Researcher: What surface of the target does the binder cover?

Modeller: It covers parts of the helices and neighbouring strands of an HTH hxlR-type domain-containing protein from unclassified Candidatus Micrarchaeota. Every structure and binding effect here is computed, not measured.

Researcher: The target sequence is MLGNNKWRLLQEISRLYVPDILEALQNKPMRFTDLKKICKSQKTLTQRLHSLEDCGMVTTEVHKEKKQKVTVLYTLTQKGKSAIEIAQNVTKLS

The starting antibody Fv, numbered sequentially along each chain, is VH: QVQLQETGGGLVQPGGSMKISCVTSGFDFKHYGLSWVRQSPGKGLEWVAEIYIRKYGYTTYYAPSVKGRFTVSRDDSQNMVYLQMNNLRAEDTGIYYCAQFNISLQMLPYWGQGTTVTVSS VL: DIVLTQTPLTLPVSPGQRATISCRASQSLLLYDENYLNWYQQKPGQPPKLLVHAATELQSGVPARFSGSGSGTDFTLTIHPVEPEDFATYYCQQEYELPHTFGGGTKLEIK

In silico complex, binder last:
Amino acid sequence: MLGNNKWRLLQEISRLYVPDILEALQNKPMRFTDLKKICKSQKTLTQRLHSLEDCGMVTTEVHKEKKQKVTVLYTLTQKGKSAIEIAQNVTKLS
Amino acid sequence: QVQLQETGGGLVQPGGSMKISCVTSGFDFKHYGLSWVRQSPGKGLEWVAEIYIRKYGYTTYYAPSVKGRFTVSRDDSQNMVYLQMNNLRAEDTGIYYCAQFNISLQMLPYWGQGTTVTVSS
Amino acid sequence: DIVLTQTPLTLPVSPGQRATISCRASQSLLLYDENYLNWYQQKPGQPPKLLVHAATELQSGVPARFSGSGSGTDFTLTIHPVEPEDFATYYCQQEYELPHTFGGGTKLEIK
């Protein structure tokens, strides 16, 4: 759906749940399960996070502590931090 | 729909080699790992190997029973995963499934139909 | 390696009744507030099918008569009411650590 047009990043930021996801990640890195508290649909949350990764606003790290467990944490990139700050400033215009 | 299909199984003598493949479609391949799981009457279901995605350096992991003998690899441009099996043993006999590996949720939501590998003299 | 012990090995039930399948792990599968225990169904000639992940999260398209429960080392898959299509073998699986391991299976049979 969202292609290579110049408004792609703005369109991504405005999708349902995305501003709330980015705000949560402003506070700290989070697991998928943590983000389900914001977006309860596993299918929708997956689609949002994959899209945010593809456009460079979010990244992930795999943590294998002593090879016995796997934790995937979602974090904001610098681009993602900038994007949510811009979106927050837009909300102040109302 | 999500589809996975294994090919390349068959009969091989002990000590031999075989490469099996998994072709996938219906999902965004670059976001998902892939796991190989085998099944035999004597051992039930046994995880064999898994491969992560490009952003994690295509990291691979192997069950102790196959480490050093098996190599998993992937080709993101063709949506394919491969399992190279060397120095095969009778205990490697079984049905080999490829499965989509959801790394974030640590689960195998979609599986192929399997391909049979028989290691026998 | 984490050993998963399933009981019973074979579970005879009649359609319409409740089936309860147990999986016990040799160590806790709980990391923070999430259990890394999955349940699969397998019918003859077919691959396993994921029913439940994270001990309690039902996969999309799986009928509500299936439910998972438990935490730590003790987990249960419950089917109520059992339907004719539910006669199959059920496996638990842990994704807590490598190597990932499966239980030995529980065959749900018509009584």

After light Asp33→Gln, how well does it bind?

Modeller: Probably less well. This CDR-L1 aspartate forms a salt bridge with target Arg31, which neutral glutamine cannot do. The mutant has no reliable pose, so that explanation is an inference. The starting design remains the current lead.

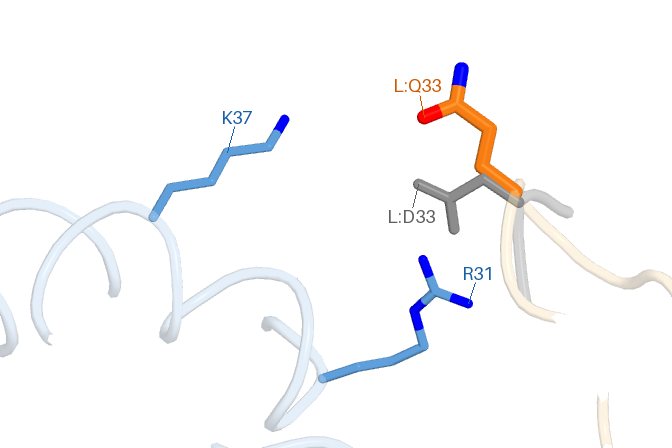
Light Asp33→Gln near target Arg31 and Lys37, with the old side chain gray, the new one orange and target residues blue. In every panel, a dashed line is a polar contact in that particular model; the discussion ignores those that don't recur across predictions.

Researcher: I need at least the current lead's binding. Does heavy Tyr56→Trp + light Asp33→Thr + light Tyr36→Asp clear that bar?

Modeller: No, it is predicted to fall far short. In the lead, heavy Tyr56 in CDR-H2 hydrogen-bonds to target Thr60 and rests against it and Val62, while light Tyr36 has no steady contact. The light Asp33 charge goes again, but without a dependable pose I cannot apportion blame.

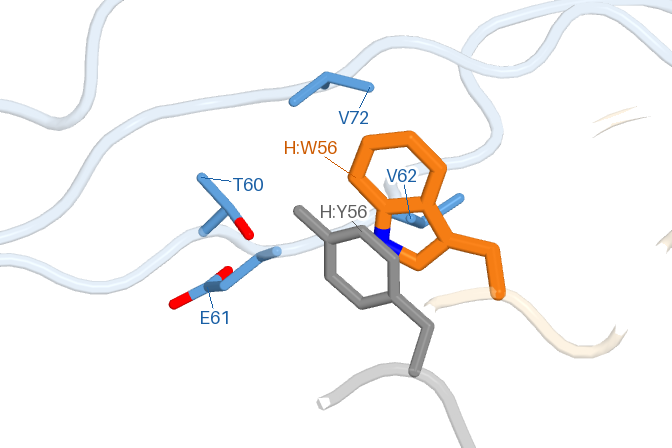
Heavy Tyr56→Trp with target Thr60, Glu61, Val62 and Val72.

Researcher: What happens with heavy Leu105→Arg + light Leu31→Asn + light Glu34→Gly?

Modeller: Binding probably deteriorates sharply, and no convincing pose emerges. Heavy Leu105 in CDR-H3 ordinarily lies against target Phe32 and Gln42, and light Leu31 against target Lys69. Light Glu34 pairs with target Arg31 and hydrogen-bonds to Thr33, neither of which glycine's lone hydrogen can replace.

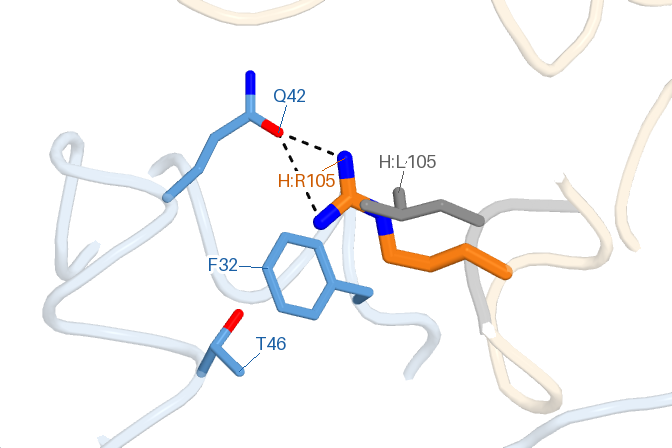
Heavy Leu105→Arg with target Phe32, Gln42 and Thr46.

Researcher: Would you keep or drop light Leu31→Arg?

Modeller: Either way; predicted binding hardly shifts. Arginine preserves the packing on target Lys69 and adds hydrogen bonds to Thr71 and the Val70 backbone, without evident benefit. The lead stays as it is.

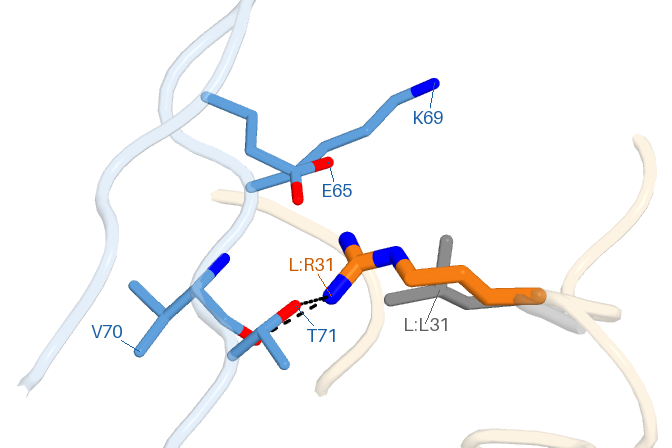
Light Leu31→Arg with target Glu65, Lys69, Val70 and Thr71.

Researcher: After heavy His31→Phe, how well does it bind?

Modeller: Probably far better. The CDR-H1 histidine touches target His50 and hydrogen-bonds to Asp54. Phenylalanine gives up that bond but spreads across His50, Glu53 and Asp54, suggesting that broad coverage of this helix is worth more. This becomes the current lead.

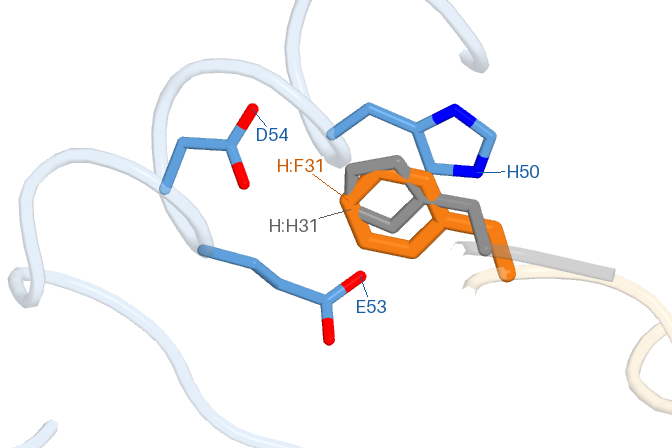
Heavy His31→Phe with target His50, Glu53 and Asp54.

Researcher: Does heavy Met107→His + light Glu34→Leu + light Glu57→Tyr at least match the lead?

Modeller: No, the prediction puts it far below, with no trustworthy pose. Heavy Met107 only grazes target Gln42, but light Glu34 and Glu57 form salt bridges with target Arg31 and Lys36. Removing both charges plausibly contributes.

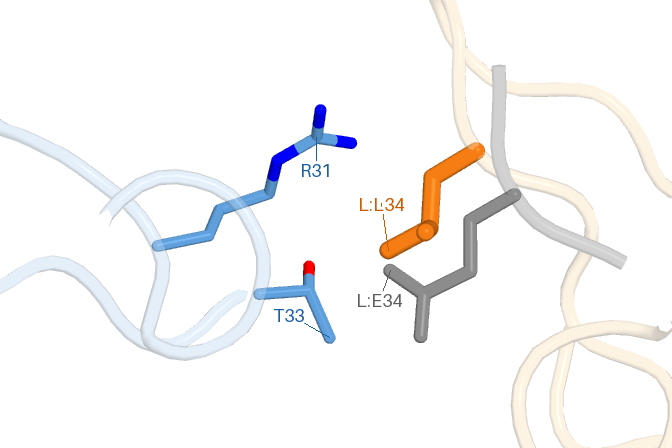
Light Glu34→Leu with target Arg31 and Thr33.

Researcher: What happens with heavy Ile103→Asn + light Asp33→Glu + light Tyr96→Leu?

Modeller: Binding probably suffers badly. Heavy Asn103 and light Leu96 pack against target Val72 and Lys69 respectively, which their predecessors only brush. However, light Glu33 makes no steady contact, and light Glu34 also lets go of target Arg31. Both salt bridges vanish despite the conserved charge, so geometry may matter here.

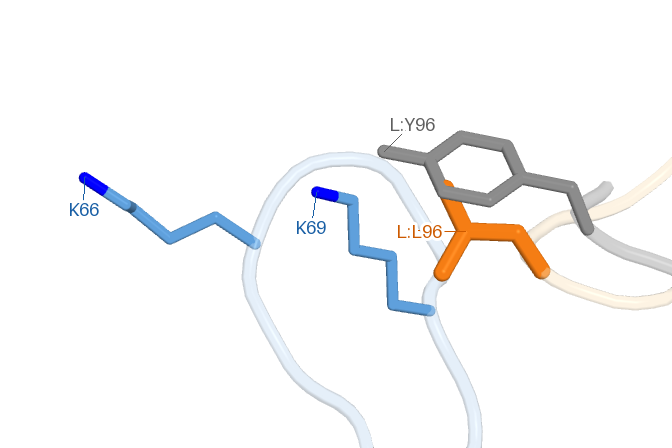
Light Tyr96→Leu with target Lys66 and Lys69.

Researcher: Would you keep or drop heavy Tyr56→Met + light Tyr32→Asp + light Tyr36→Phe?

Modeller: Keep it as the current lead; predicted binding improves. Heavy Met56 trades tyrosine's contacts with target Thr60 for packing on Val72 while retaining Val62, and its flexible, nonpolar chain may suit those valines. Heavy Lys55 also loses its bond to target Thr60. Light Asp32, like the tyrosine, merely skims target Arg31, and light Phe36 gives up a contact with target Lys69. No single replacement can take the credit.

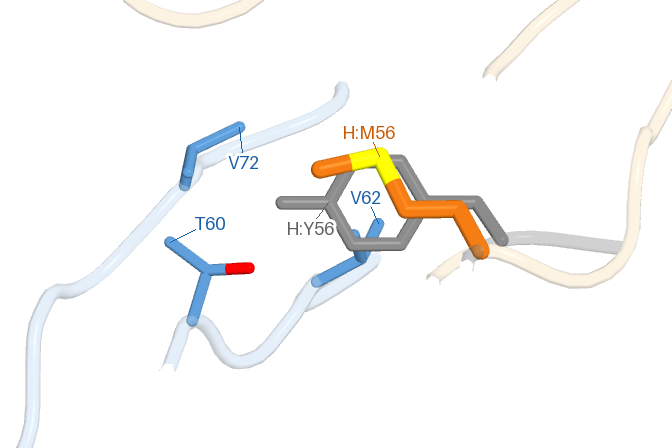
Heavy Tyr56→Met with target Thr60, Val62 and Val72.

Researcher: After heavy Tyr32→Phe + heavy Ile103→Leu + light Tyr96→Leu, how well does it bind?

Modeller: Probably less well. The replaced positions keep their contacts with target His50, Val72 and Lys69 respectively, the latter two faint. The cost may be indirect: light Asp33 loses its bridge to target Arg31, and light Asp32 approaches the like-charged target Glu65.

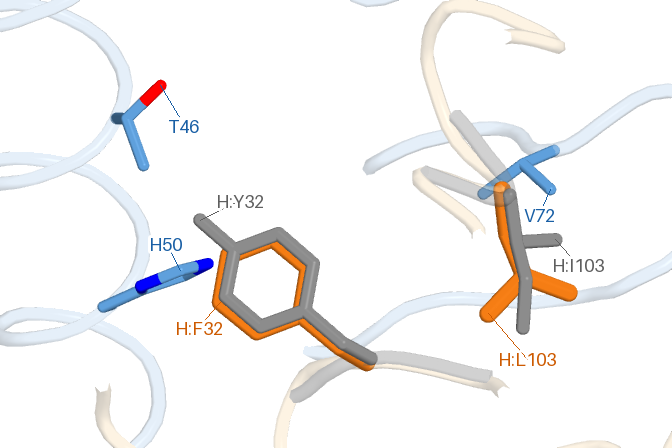
Heavy Tyr32→Phe + heavy Ile103→Leu with target Thr46, His50 and Val72.

Researcher: Does heavy Phe31→Leu + heavy Ser104→Val + light Leu98→Ile hold up against the lead?

Modeller: No, it is expected to be far weaker. Heavy Leu31 reaches only target His50, while heavy Lys30 loses its bridge to target Asp54 and heavy Tyr32 leaves His50. Heavy Val104 packs on target Phe32, Val72 and Tyr74 but lacks serine's hydroxyl for bonding to Tyr74. Light Ile98 gains a backbone hydrogen bond with target Lys67, apparently too little compensation.

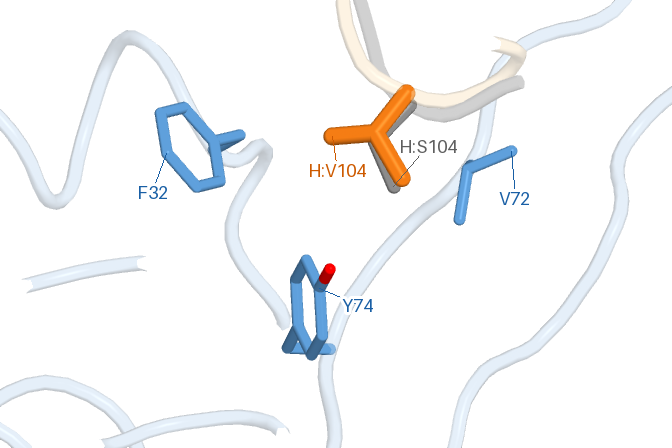
Heavy Ser104→Val with target Phe32, Val72 and Tyr74.

Researcher: What happens with heavy Phe31→Met + heavy Met107→Tyr + light Tyr96→Phe?

Modeller: Binding probably drops steeply, and the pose is uncertain. Heavy Met107 and light Tyr96 have only glancing contacts in the lead, so I suspect the loss of heavy Phe31's ring from the target helix, though this mutant cannot isolate it.

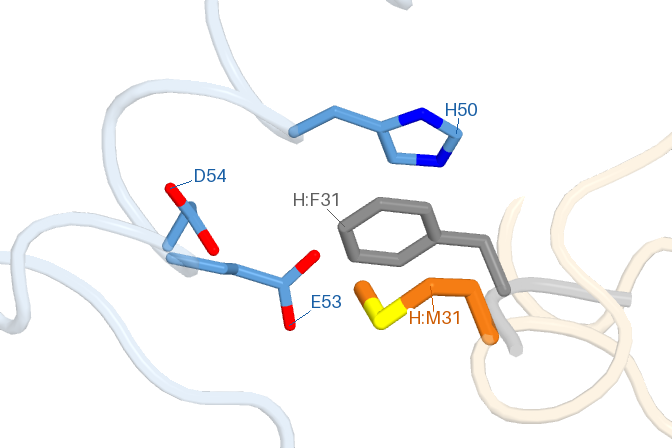
Heavy Phe31→Met with target His50, Glu53 and Asp54.

Researcher: Would you keep or drop heavy Ile53→Thr + light Leu31→Arg + light Leu98→Tyr?

Modeller: Keep it as the current lead; modelled binding improves. Light Tyr98 in CDR-L3 packs on target Gln68 and Val70 and forms a backbone hydrogen bond with Gln68, where leucine has no steady contact. Light Arg31 swaps packing on target Lys69 for a bond to the Val70 backbone. Heavy position 53 stays out of contact.

Heavy Tyr52 and Ser104 gain packing on target Val62 and Tyr74, and heavy Met56 shifts from target Val72 to Thr60. The salt bridges from heavy Lys55 and light Asp33 disappear, so neither seems indispensable. Since the arginine alone makes little difference in an earlier lead, the tyrosine is a plausible but unproven contributor.

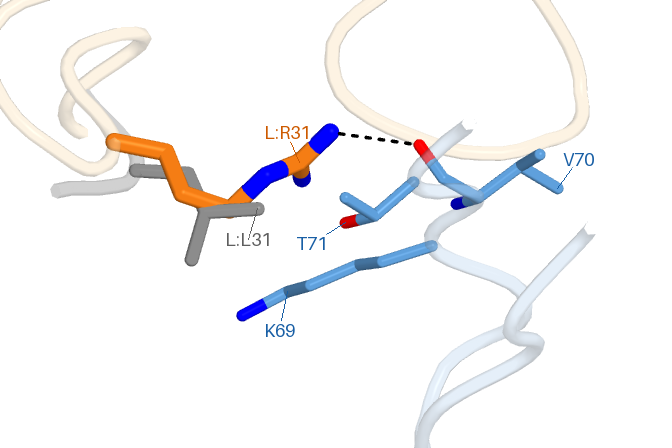
Light Leu31→Arg with target Lys69, Val70 and Thr71.

Researcher: After heavy Phe31→Ala, how well does it bind?

Modeller: Probably far less well. Alanine retains target His50 but cannot reach Glu53 or Asp54, and heavy Lys30 loses its bridge to Asp54. As with leucine, this suggests the ring both covers the helix and supports the neighbouring charge pair.

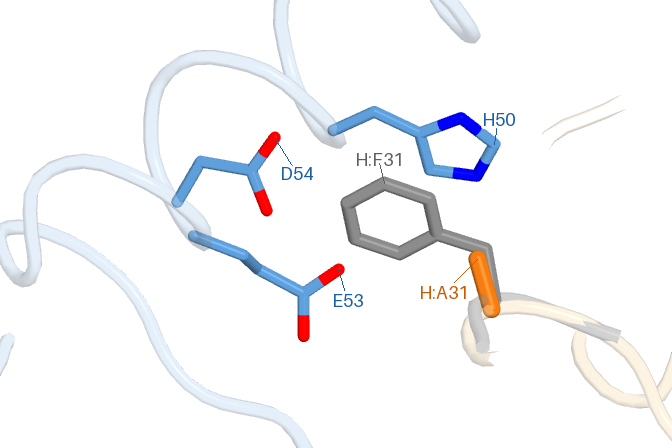
Heavy Phe31→Ala with target His50, Glu53 and Asp54.

Researcher: Is heavy Lys30→His + heavy Ser104→Tyr + light Tyr98→His at least as good as the lead?

Modeller: No, it is predicted to be much worse. Heavy His30 offers target Asp54 a hydrogen bond in place of a salt bridge. Heavy Tyr104 touches more of the target but loses the bond to Tyr74, and light His98 holds target Gln68 without Val70. Heavy Tyr52 and Met56 also lose strand contacts, perhaps because the larger ring displaces them.

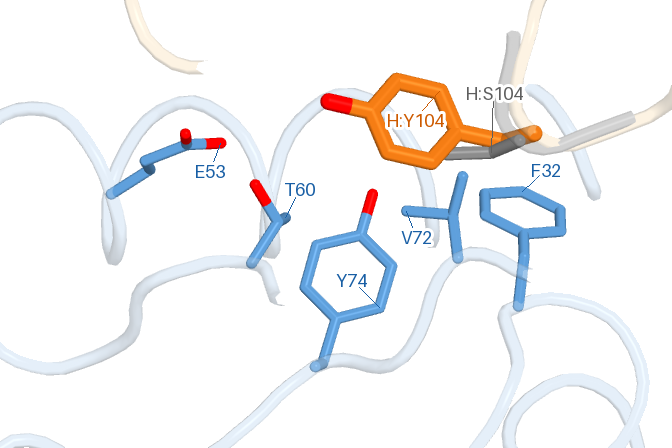
Heavy Ser104→Tyr with target Phe32, Glu53, Thr60, Val72 and Tyr74.

Researcher: What happens with heavy Asp28→Tyr + heavy Tyr52→Phe + heavy Leu105→Asp?

Modeller: Binding probably deteriorates greatly. Heavy Tyr28 removes a like charge near target Asp54 but makes no steady contact, and heavy Phe52 keeps target Val70 while losing Val62. Heavy Asp105 hydrogen-bonds to target Gln42 but puts a charge against Phe32, which may be costly. Heavy Phe31 also slips off target Asp54.

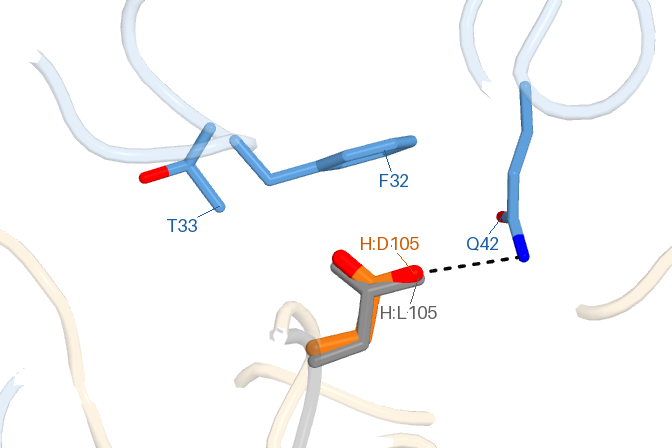
Heavy Leu105→Asp with target Phe32, Thr33 and Gln42.

Researcher: Which design is best overall?

Modeller: The one carrying heavy His31→Phe + heavy Ile53→Thr + heavy Tyr56→Met + light Leu31→Arg + light Tyr32→Asp + light Tyr36→Phe + light Leu98→Tyr. It has a confidently modelled interface and is predicted to bind far better than the start.

Its sequence is VH: QVQLQETGGGLVQPGGSMKISCVTSGFDFKFYGLSWVRQSPGKGLEWVAEIYTRKMGYTTYYAPSVKGRFTVSRDDSQNMVYLQMNNLRAEDTGIYYCAQFNISLQMLPYWGQGTTVTVSS VL: DIVLTQTPLTLPVSPGQRATISCRASQSLLRDDENFLNWYQQKPGQPPKLLVHAATELQSGVPARFSGSGSGTDFTLTIHPVEPEDFATYYCQQEYEYPHTFGGGTKLEIK

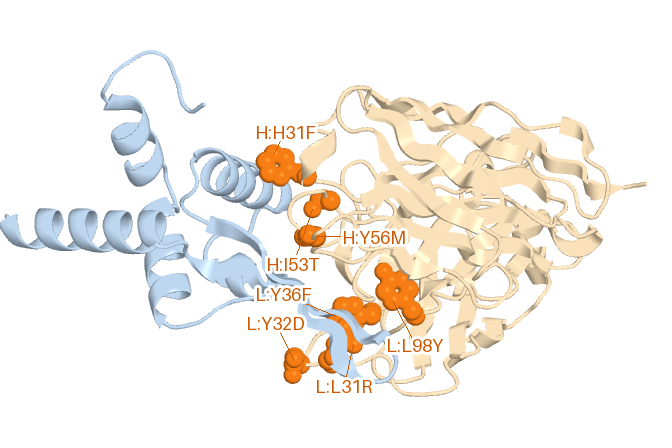
The final complex, with the target pale blue, the binder pale orange and side chains that differ from the start as orange spheres.

Researcher: What does this target want from a binder?

Modeller: Most clearly, the predictions favor phenylalanine at heavy 31, covering target His50, Glu53 and Asp54, with heavy Lys30 alongside to pair with Asp54.

On evidence from combined replacements, they favor a small hydrogen-bonding side chain at heavy 104 for target Tyr74 and a nonpolar one at heavy 105 for target Phe32. Heavy Tyr52, heavy Met56 and light Tyr98 suit the strands around target Val62 and Val70, while glutamates at light 34 and 57 complement target Arg31 and Lys36.

They disfavor smaller or non-aromatic residues at heavy 31, bulk at heavy 104, charge at heavy 105 and neutralizing those glutamates. Extra contacts alone do not ensure better predicted binding.